Researcher: The target is a response regulator receiver domain from Catalinimonas alkaloidigena, and the starting binder is a nanobody.

Target sequence: MKKLRTILIIDDDPIFTEMATMIIKHWQLSEHVISALNGKEGLALLQKYCGADPSSLCPDLILLDINMPVMNGFEFLEEFQHLAFVETPQVIVCTSSQELYDLEKVQKLGVIGNMGKPFKPAKLQEIMEAWEHQHNL

Starting nanobody sequence: EVQLVESGGGLVQPGGSLRLSCTASGMISNIFAMGWYRQAPGNQRELAATILSNGKTLYADSVKGRFTISRDKNTVYLQMNSLKPEDTAVYYCHLLLLGPRPDIPDYWGQGTQVTVSS

The structures and the outcomes we discuss are all computed by a structure prediction model, and no experiment has confirmed them. Residues are numbered sequentially along each chain as shown. Each mutant is made from the current lead, which at first is the starting design.

Begin with D106L. D106 sits in the binder's CDR3 and forms a salt bridge with the target's K120. Does D106L reduce the binder's predicted affinity for the target?

Modeller: Yes, the prediction is that it reduces it, by a plain margin. L106 has no steady contact with the target. Two other CDR3 contacts go as well: the R101 side chain's H-bond to the backbone of the target's W27, and the I104 backbone H-bond to K120. The likely reason is charge, since leucine has none to offer the lysine. The starting design remains the current lead.

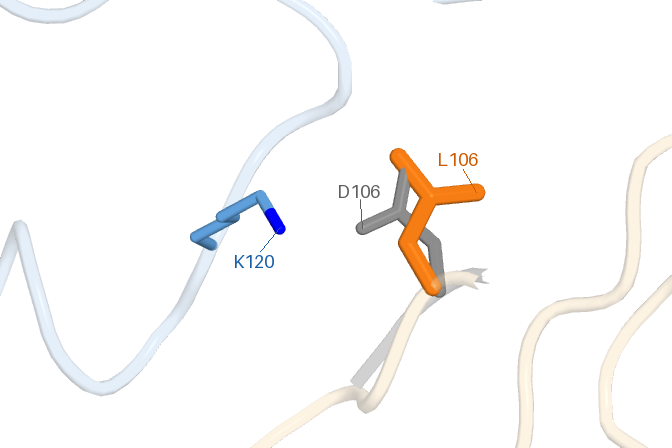
D106L in close-up beside the target's K120, with the old side chain gray, the new one orange and the target blue. Each close-up shows one of several predicted models, with close polar atoms joined by dashes; a bond that most other predictions lack is treated as absent in the text.

Researcher: Now D106E, at the same position and facing the same K120. True or false: this mutant is predicted to bind the target less tightly than the current lead does.

Modeller: False; it is predicted to bind more tightly, again by a plain margin. E106 keeps the salt bridge with K120. Around it, the binder's L96 gains packing on the target's P118 and P102 gains packing on W27, while R101 loses its H-bond and packing at W27 and P102 leaves A122. My inference is that glutamate, with the same negative charge on a longer side chain, suits this lysine a little better. D106E is carried forward into the current lead.

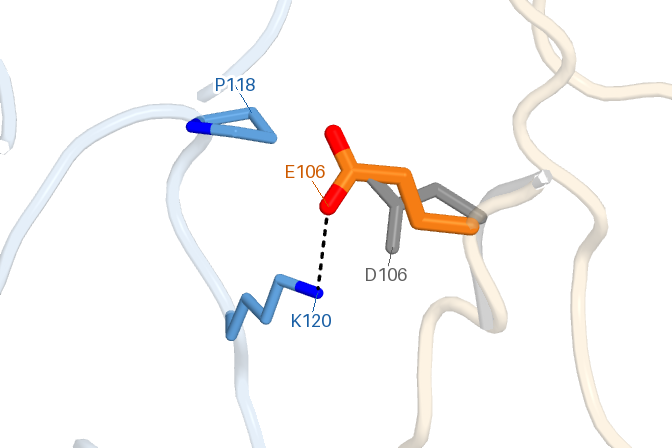
D106E in close-up, with the target's P118 and K120.

Researcher: Next is a double mutant in CDR2, L52I/N54L. L52 packs against the target's M19 and M22, and N54 rests on M22. State how this pair alters the predicted interaction between the binder and the target.

Modeller: The predicted interaction is greatly diminished. I52 still covers both methionines, but L54 has no steady contact. Elsewhere, R101 regains its H-bond and packing at W27, and P102 loses a backbone-to-backbone H-bond with A122. The lost contact at position 54 may contribute, but these changes look small beside so large a drop, and the two mutations can't be separated here. The current lead stays as it is.

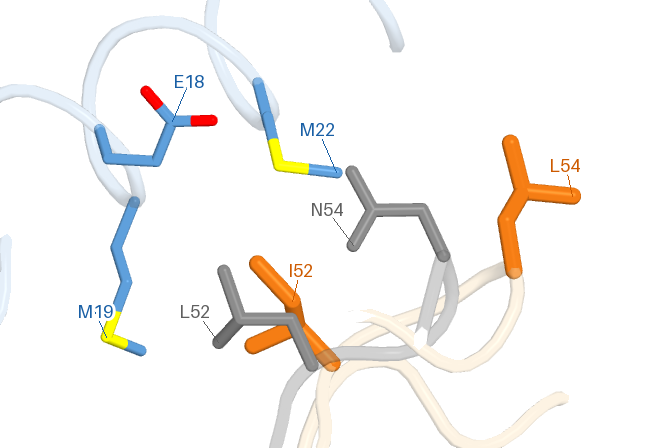
L52I/N54L in close-up, with the target's E18, M19 and M22.

Researcher: Turn to R101D. In the current lead, R101 makes only slight contact with the target's W27. Does R101D reduce the predicted affinity?

Modeller: No, the prediction leaves it about as it is. D101 now forms an H-bond to W27, but through its backbone, so that bond says nothing in favor of the aspartate side chain. Reversing the charge probably matters little because the arginine has so little hold on the target to begin with. The mutation isn't carried forward.

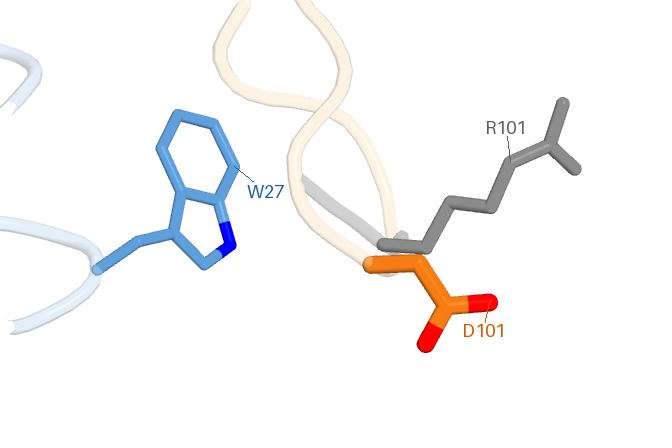
R101D in close-up beside the target's W27.

Researcher: L96I, then. L96 is the CDR3 leucine that packs on the target's P118. True or false: the L96I mutant is predicted to bind less tightly than the current lead.

Modeller: False; predicted binding is roughly equal. I96 gives up P118 and only grazes M19, while I104 picks up packing on K120. Leucine and isoleucine are both greasy and similar in size, which may be why the swap costs nothing noticeable. The lead keeps L96.

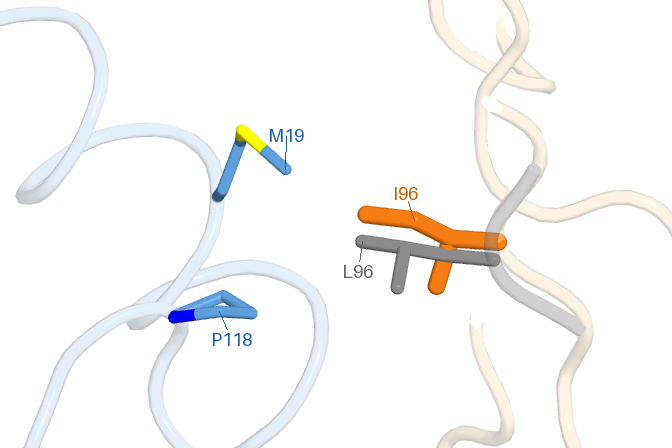
L96I in close-up, with the target's M19 and P118.

Researcher: Now F32Y/R101S. F32, in CDR1, packs against the target's M19, M22 and I23, and R101 still has its slight contact with W27. State how this pair alters the predicted interaction.

Modeller: It is greatly diminished in the prediction. The model doesn't settle on a reliable placement for this mutant, so there are no new contacts to interpret. One possibility is that tyrosine's hydroxyl brings polarity into a greasy patch. R101S hasn't been tried alone, though, so the blame can't be assigned. The current lead is unchanged.

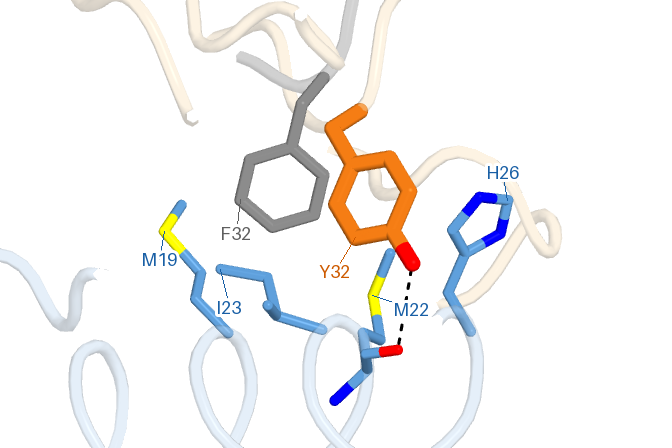
F32Y, from the mutant that also carries R101S, with the target's M19, M22, I23 and H26.

Researcher: Then consider F32Y/R101D, which touches the same two positions and the same old contacts. Does this pair reduce the predicted affinity?

Modeller: Yes, it is predicted to reduce it, and by a lot. Once more the placement is too uncertain for its contacts to be read. This pair is more informative, however, because R101D alone leaves the prediction about level. That points to F32Y, or to the combination, and it fits the idea that the added hydroxyl is unwelcome among the target's M19, M22 and I23. Neither mutation is kept.

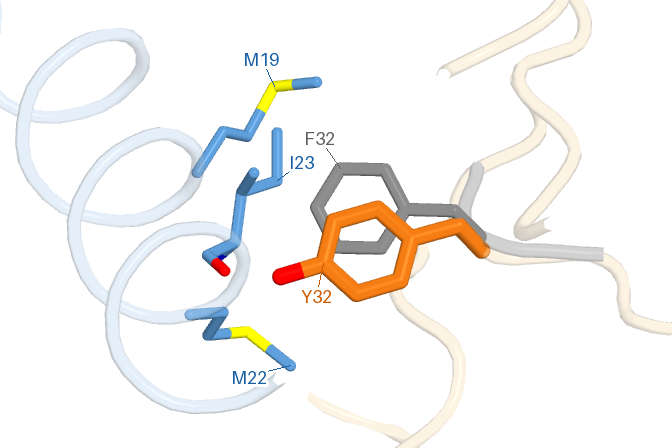
F32Y, from the mutant that also carries R101D, with the target's M19, M22 and I23.

Researcher: Further along CDR3, take G99K/P100L. Both old residues make only marginal contact with W27. True or false: this mutant is predicted to bind less tightly than the current lead.

Modeller: True, it is predicted to bind less tightly, by a plain margin. K99 and L100 touch W27 as lightly as the residues they replace, and no other contact changes. The contacts therefore don't explain the loss, and the pair doesn't show which mutation is responsible. The lead stands.

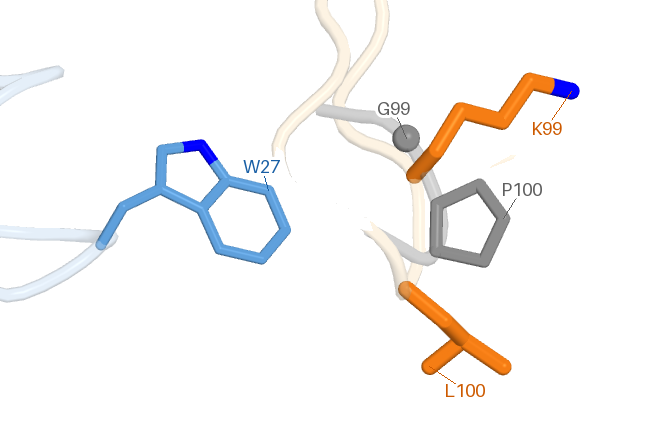
G99K/P100L in close-up beside the target's W27.

Researcher: What about L98I? L98 is the CDR3 leucine packed on the target's H26. State how this mutation alters the predicted interaction.

Modeller: It leaves the predicted interaction essentially unaltered. I98 packs on H26 and also on W27, and I104 gains packing on W27 too. Those extra contacts bring no clear benefit. The two side chains are alike in size and greasiness, so a near tie is reasonable. L98 stays in the lead.

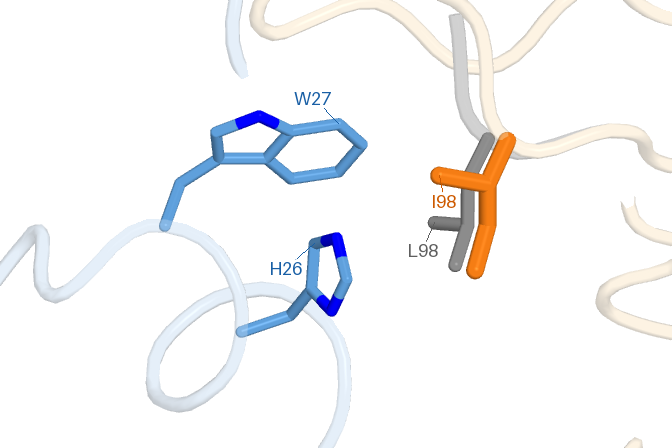
L98I in close-up, with the target's H26 and W27.

Researcher: Next, L52M/G99W. L52 is packed on M19 and M22, while G99 has its slight contact with W27. Does this pair reduce the predicted affinity?

Modeller: Yes, by a large amount in the prediction. M52 keeps both methionine contacts, and W99 touches W27 no more firmly than glycine does. L96 loses its packing on P118, but L96I loses that same contact at no clear cost, so it is a weak explanation. Tryptophan's bulk in place of glycine may disturb the loop, though L52M can't be cleared either. The current lead is retained.

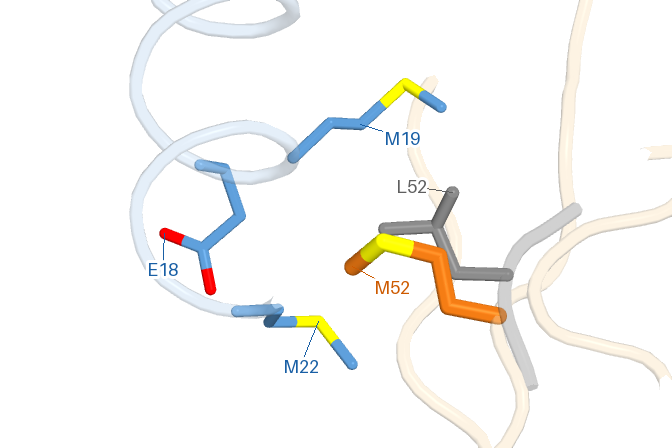
L52M, from the mutant that also carries G99W, with the target's E18, M19 and M22.

Researcher: Now L52R/L98I. The old residues are L52, on M19 and M22, and L98, on H26. True or false: this mutant is predicted to bind less tightly than the current lead.

Modeller: True, it is predicted to bind far less tightly. The whole binder shifts on the target. R52 keeps M22 but loses M19, F32 trades M19 for H26, N54 leaves M22, and K56 loses its packing on E18. I98 packs on H26 and W27, and R101 regains its H-bond and packing at W27. Since L98I alone is nearly neutral, suspicion falls on L52R, or on the pair together. A charged arginine is probably a poor match for greasy methionines. Nothing is carried forward.

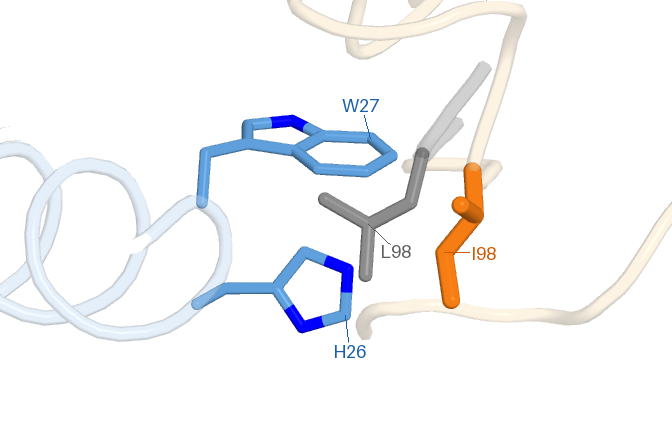
L98I, from the mutant that also carries L52R, with the target's H26 and W27.

Researcher: Take G99P/P105L, also in CDR3. G99 only brushes W27, and P105 has no steady contact with the target. State how this pair alters the predicted interaction.

Modeller: The predicted interaction is greatly enhanced. Neither new residue improves its own contacts: P99 still only brushes W27, and L105 touches nothing steadily. The gains are at their neighbors. L98 now packs on W27, and D103 forms a backbone H-bond to W27 and packs on A122, while P102 loses P121 and Q125. Perhaps the exchange of residues with different backbone freedom resettles the loop, but the pair doesn't reveal which mutation matters. Both join D106E in the current lead.

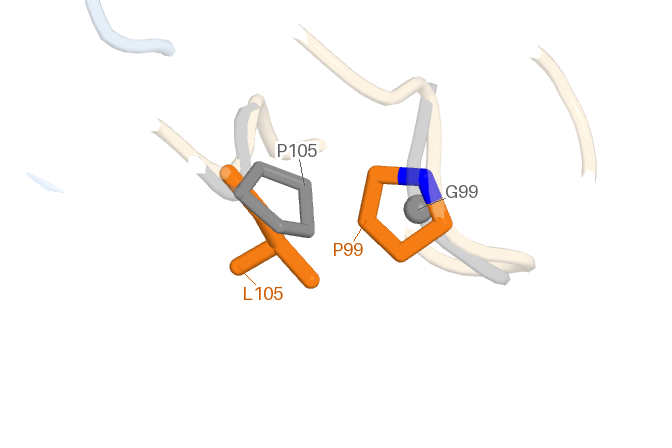
G99P/P105L in close-up, where no target residue is close enough to be drawn.

Researcher: On that new lead, try R101K. R101 still makes only slight contact with W27. Does R101K reduce the predicted affinity?

Modeller: No, it is predicted to stay about the same. K101 touches W27 just as lightly. The positive charge is preserved, but R101D was also neutral in the earlier lead, so the simpler inference is that this side chain does little at the interface. R101 is kept.

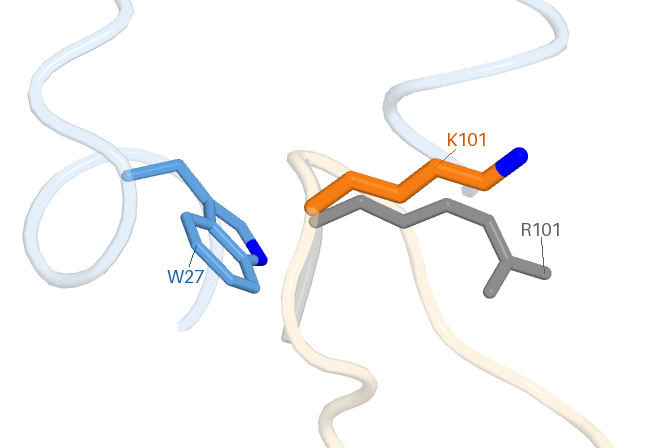
R101K in close-up beside the target's W27.

Researcher: Then A33N/D103M. A33, in CDR1, lightly touches M19. D103 has the backbone H-bond to W27 and packs on A122. True or false: this mutant is predicted to bind less tightly than the current lead.

Modeller: True, it is predicted to bind far less tightly. N33 still touches M19 only lightly, and M103 is reduced to weak contact with W27, P121 and A122, without the H-bond. L52 loses M19, L98 loses W27, and I104 exchanges I23 for P118. The spread of lost contacts fits the drop, but the two mutations aren't separated. The lead is unchanged.

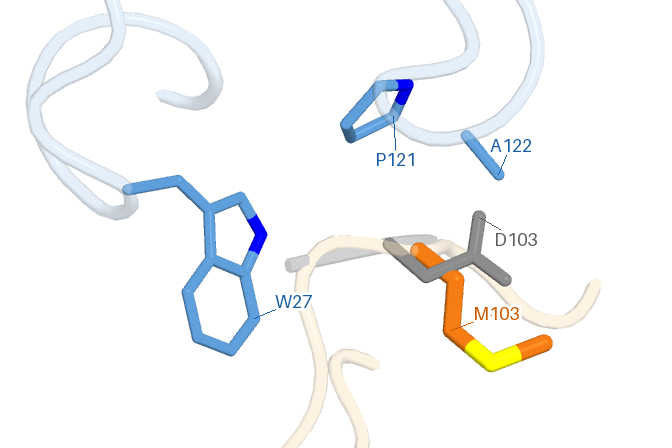
D103M, from the mutant that also carries A33N, with the target's W27, P121 and A122.

Researcher: Next, F32I/I104P. F32 covers M19, M22 and I23, and I104 packs on I23, K120 and P121. State how this pair alters the predicted interaction.

Modeller: It is greatly diminished in the prediction. I32 loses M19, and P104 loses P121. Q44 leaves the target's Q98, P102 swaps its packing on W27 for a backbone H-bond there, and D103 loses its own backbone H-bond to W27. L52 gains E18 and L96 gains M19, evidently without making up the difference. Less greasy surface at both positions may be part of the reason, but the pair alone can't apportion it. Neither mutation is adopted.

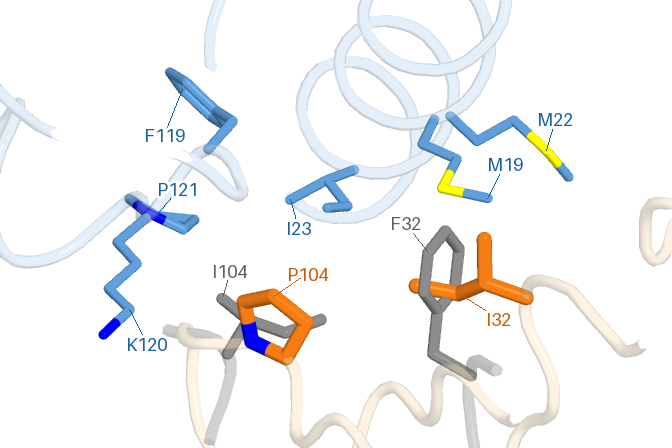
F32I/I104P in close-up, with the target's M19, M22, I23, F119, K120 and P121.

Researcher: So take F32I by itself, with the same three old contacts. Does it reduce the predicted affinity?

Modeller: Yes, and the predicted reduction is large even without I104P. I32 keeps M22 and I23 but loses M19. L96 gains M19, I104 gains P118, and D103 loses A122. Isoleucine is greasy but smaller than phenylalanine and has no ring, so it probably fills this patch less well. What I104P adds to the damage remains unknown. The current lead holds.

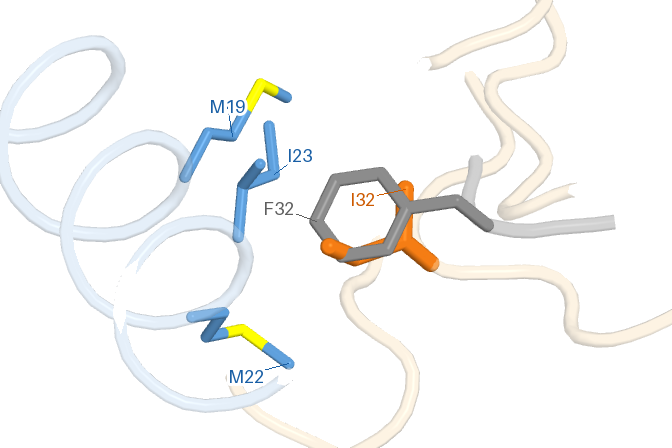
F32I in close-up, with the target's M19, M22 and I23.

Researcher: Which design is the overall best, then?

Modeller: The mutant carrying D106E/G99P/P105L, which is predicted to be far better than the starting design.

Final nanobody sequence: EVQLVESGGGLVQPGGSLRLSCTASGMISNIFAMGWYRQAPGNQRELAATILSNGKTLYADSVKGRFTISRDKNTVYLQMNSLKPEDTAVYYCHLLLLPPRPDILEYWGQGTQVTVSS

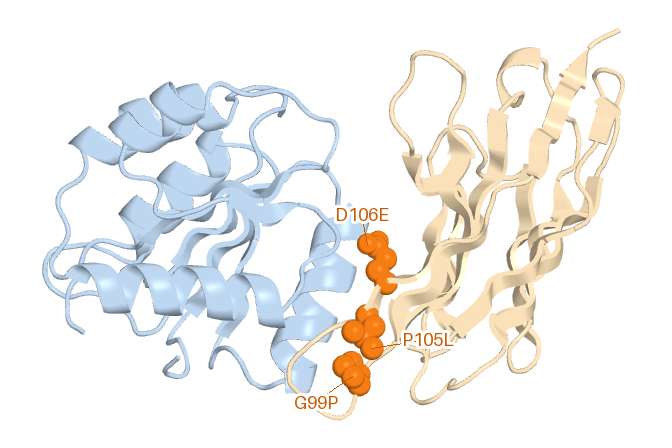
The whole final complex, with the target pale blue, the binder pale orange and the side chains that differ from the start shown as orange spheres.

Researcher: What does this target want from a binder?

Modeller: The predictions favor a greasy center with charge pairs at its edges. At position 32, they favor phenylalanine against M19, M22 and I23: isoleucine alone is costly, and tyrosine does badly in both pairs that include it. Position 52 faces the same methionines and seems to want a greasy residue. Arginine looks unsuitable there, while isoleucine and methionine remain unresolved because each was tried with a partner.

At position 106, the predictions favor an acid for K120, with glutamate ahead of aspartate and uncharged leucine behind both. K56 makes a matching salt bridge with the target's E18, though no mutation tests it.

Positions 96 and 98 need greasy side chains in the models, and leucine or isoleucine serves about equally well. Position 101 is tolerant, since aspartate and lysine each leave the prediction level.

The CDR3 loop calls for more caution. Proline at 99 with leucine at 105 is favored as a pair, whereas the pairs that put lysine or tryptophan at 99 do worse. I104 and D103 make useful-looking contacts, but their mutations were tried only alongside others. The advice is to protect F32 and the acid at 106, keep charge away from the methionine patch, and test the paired mutations one at a time.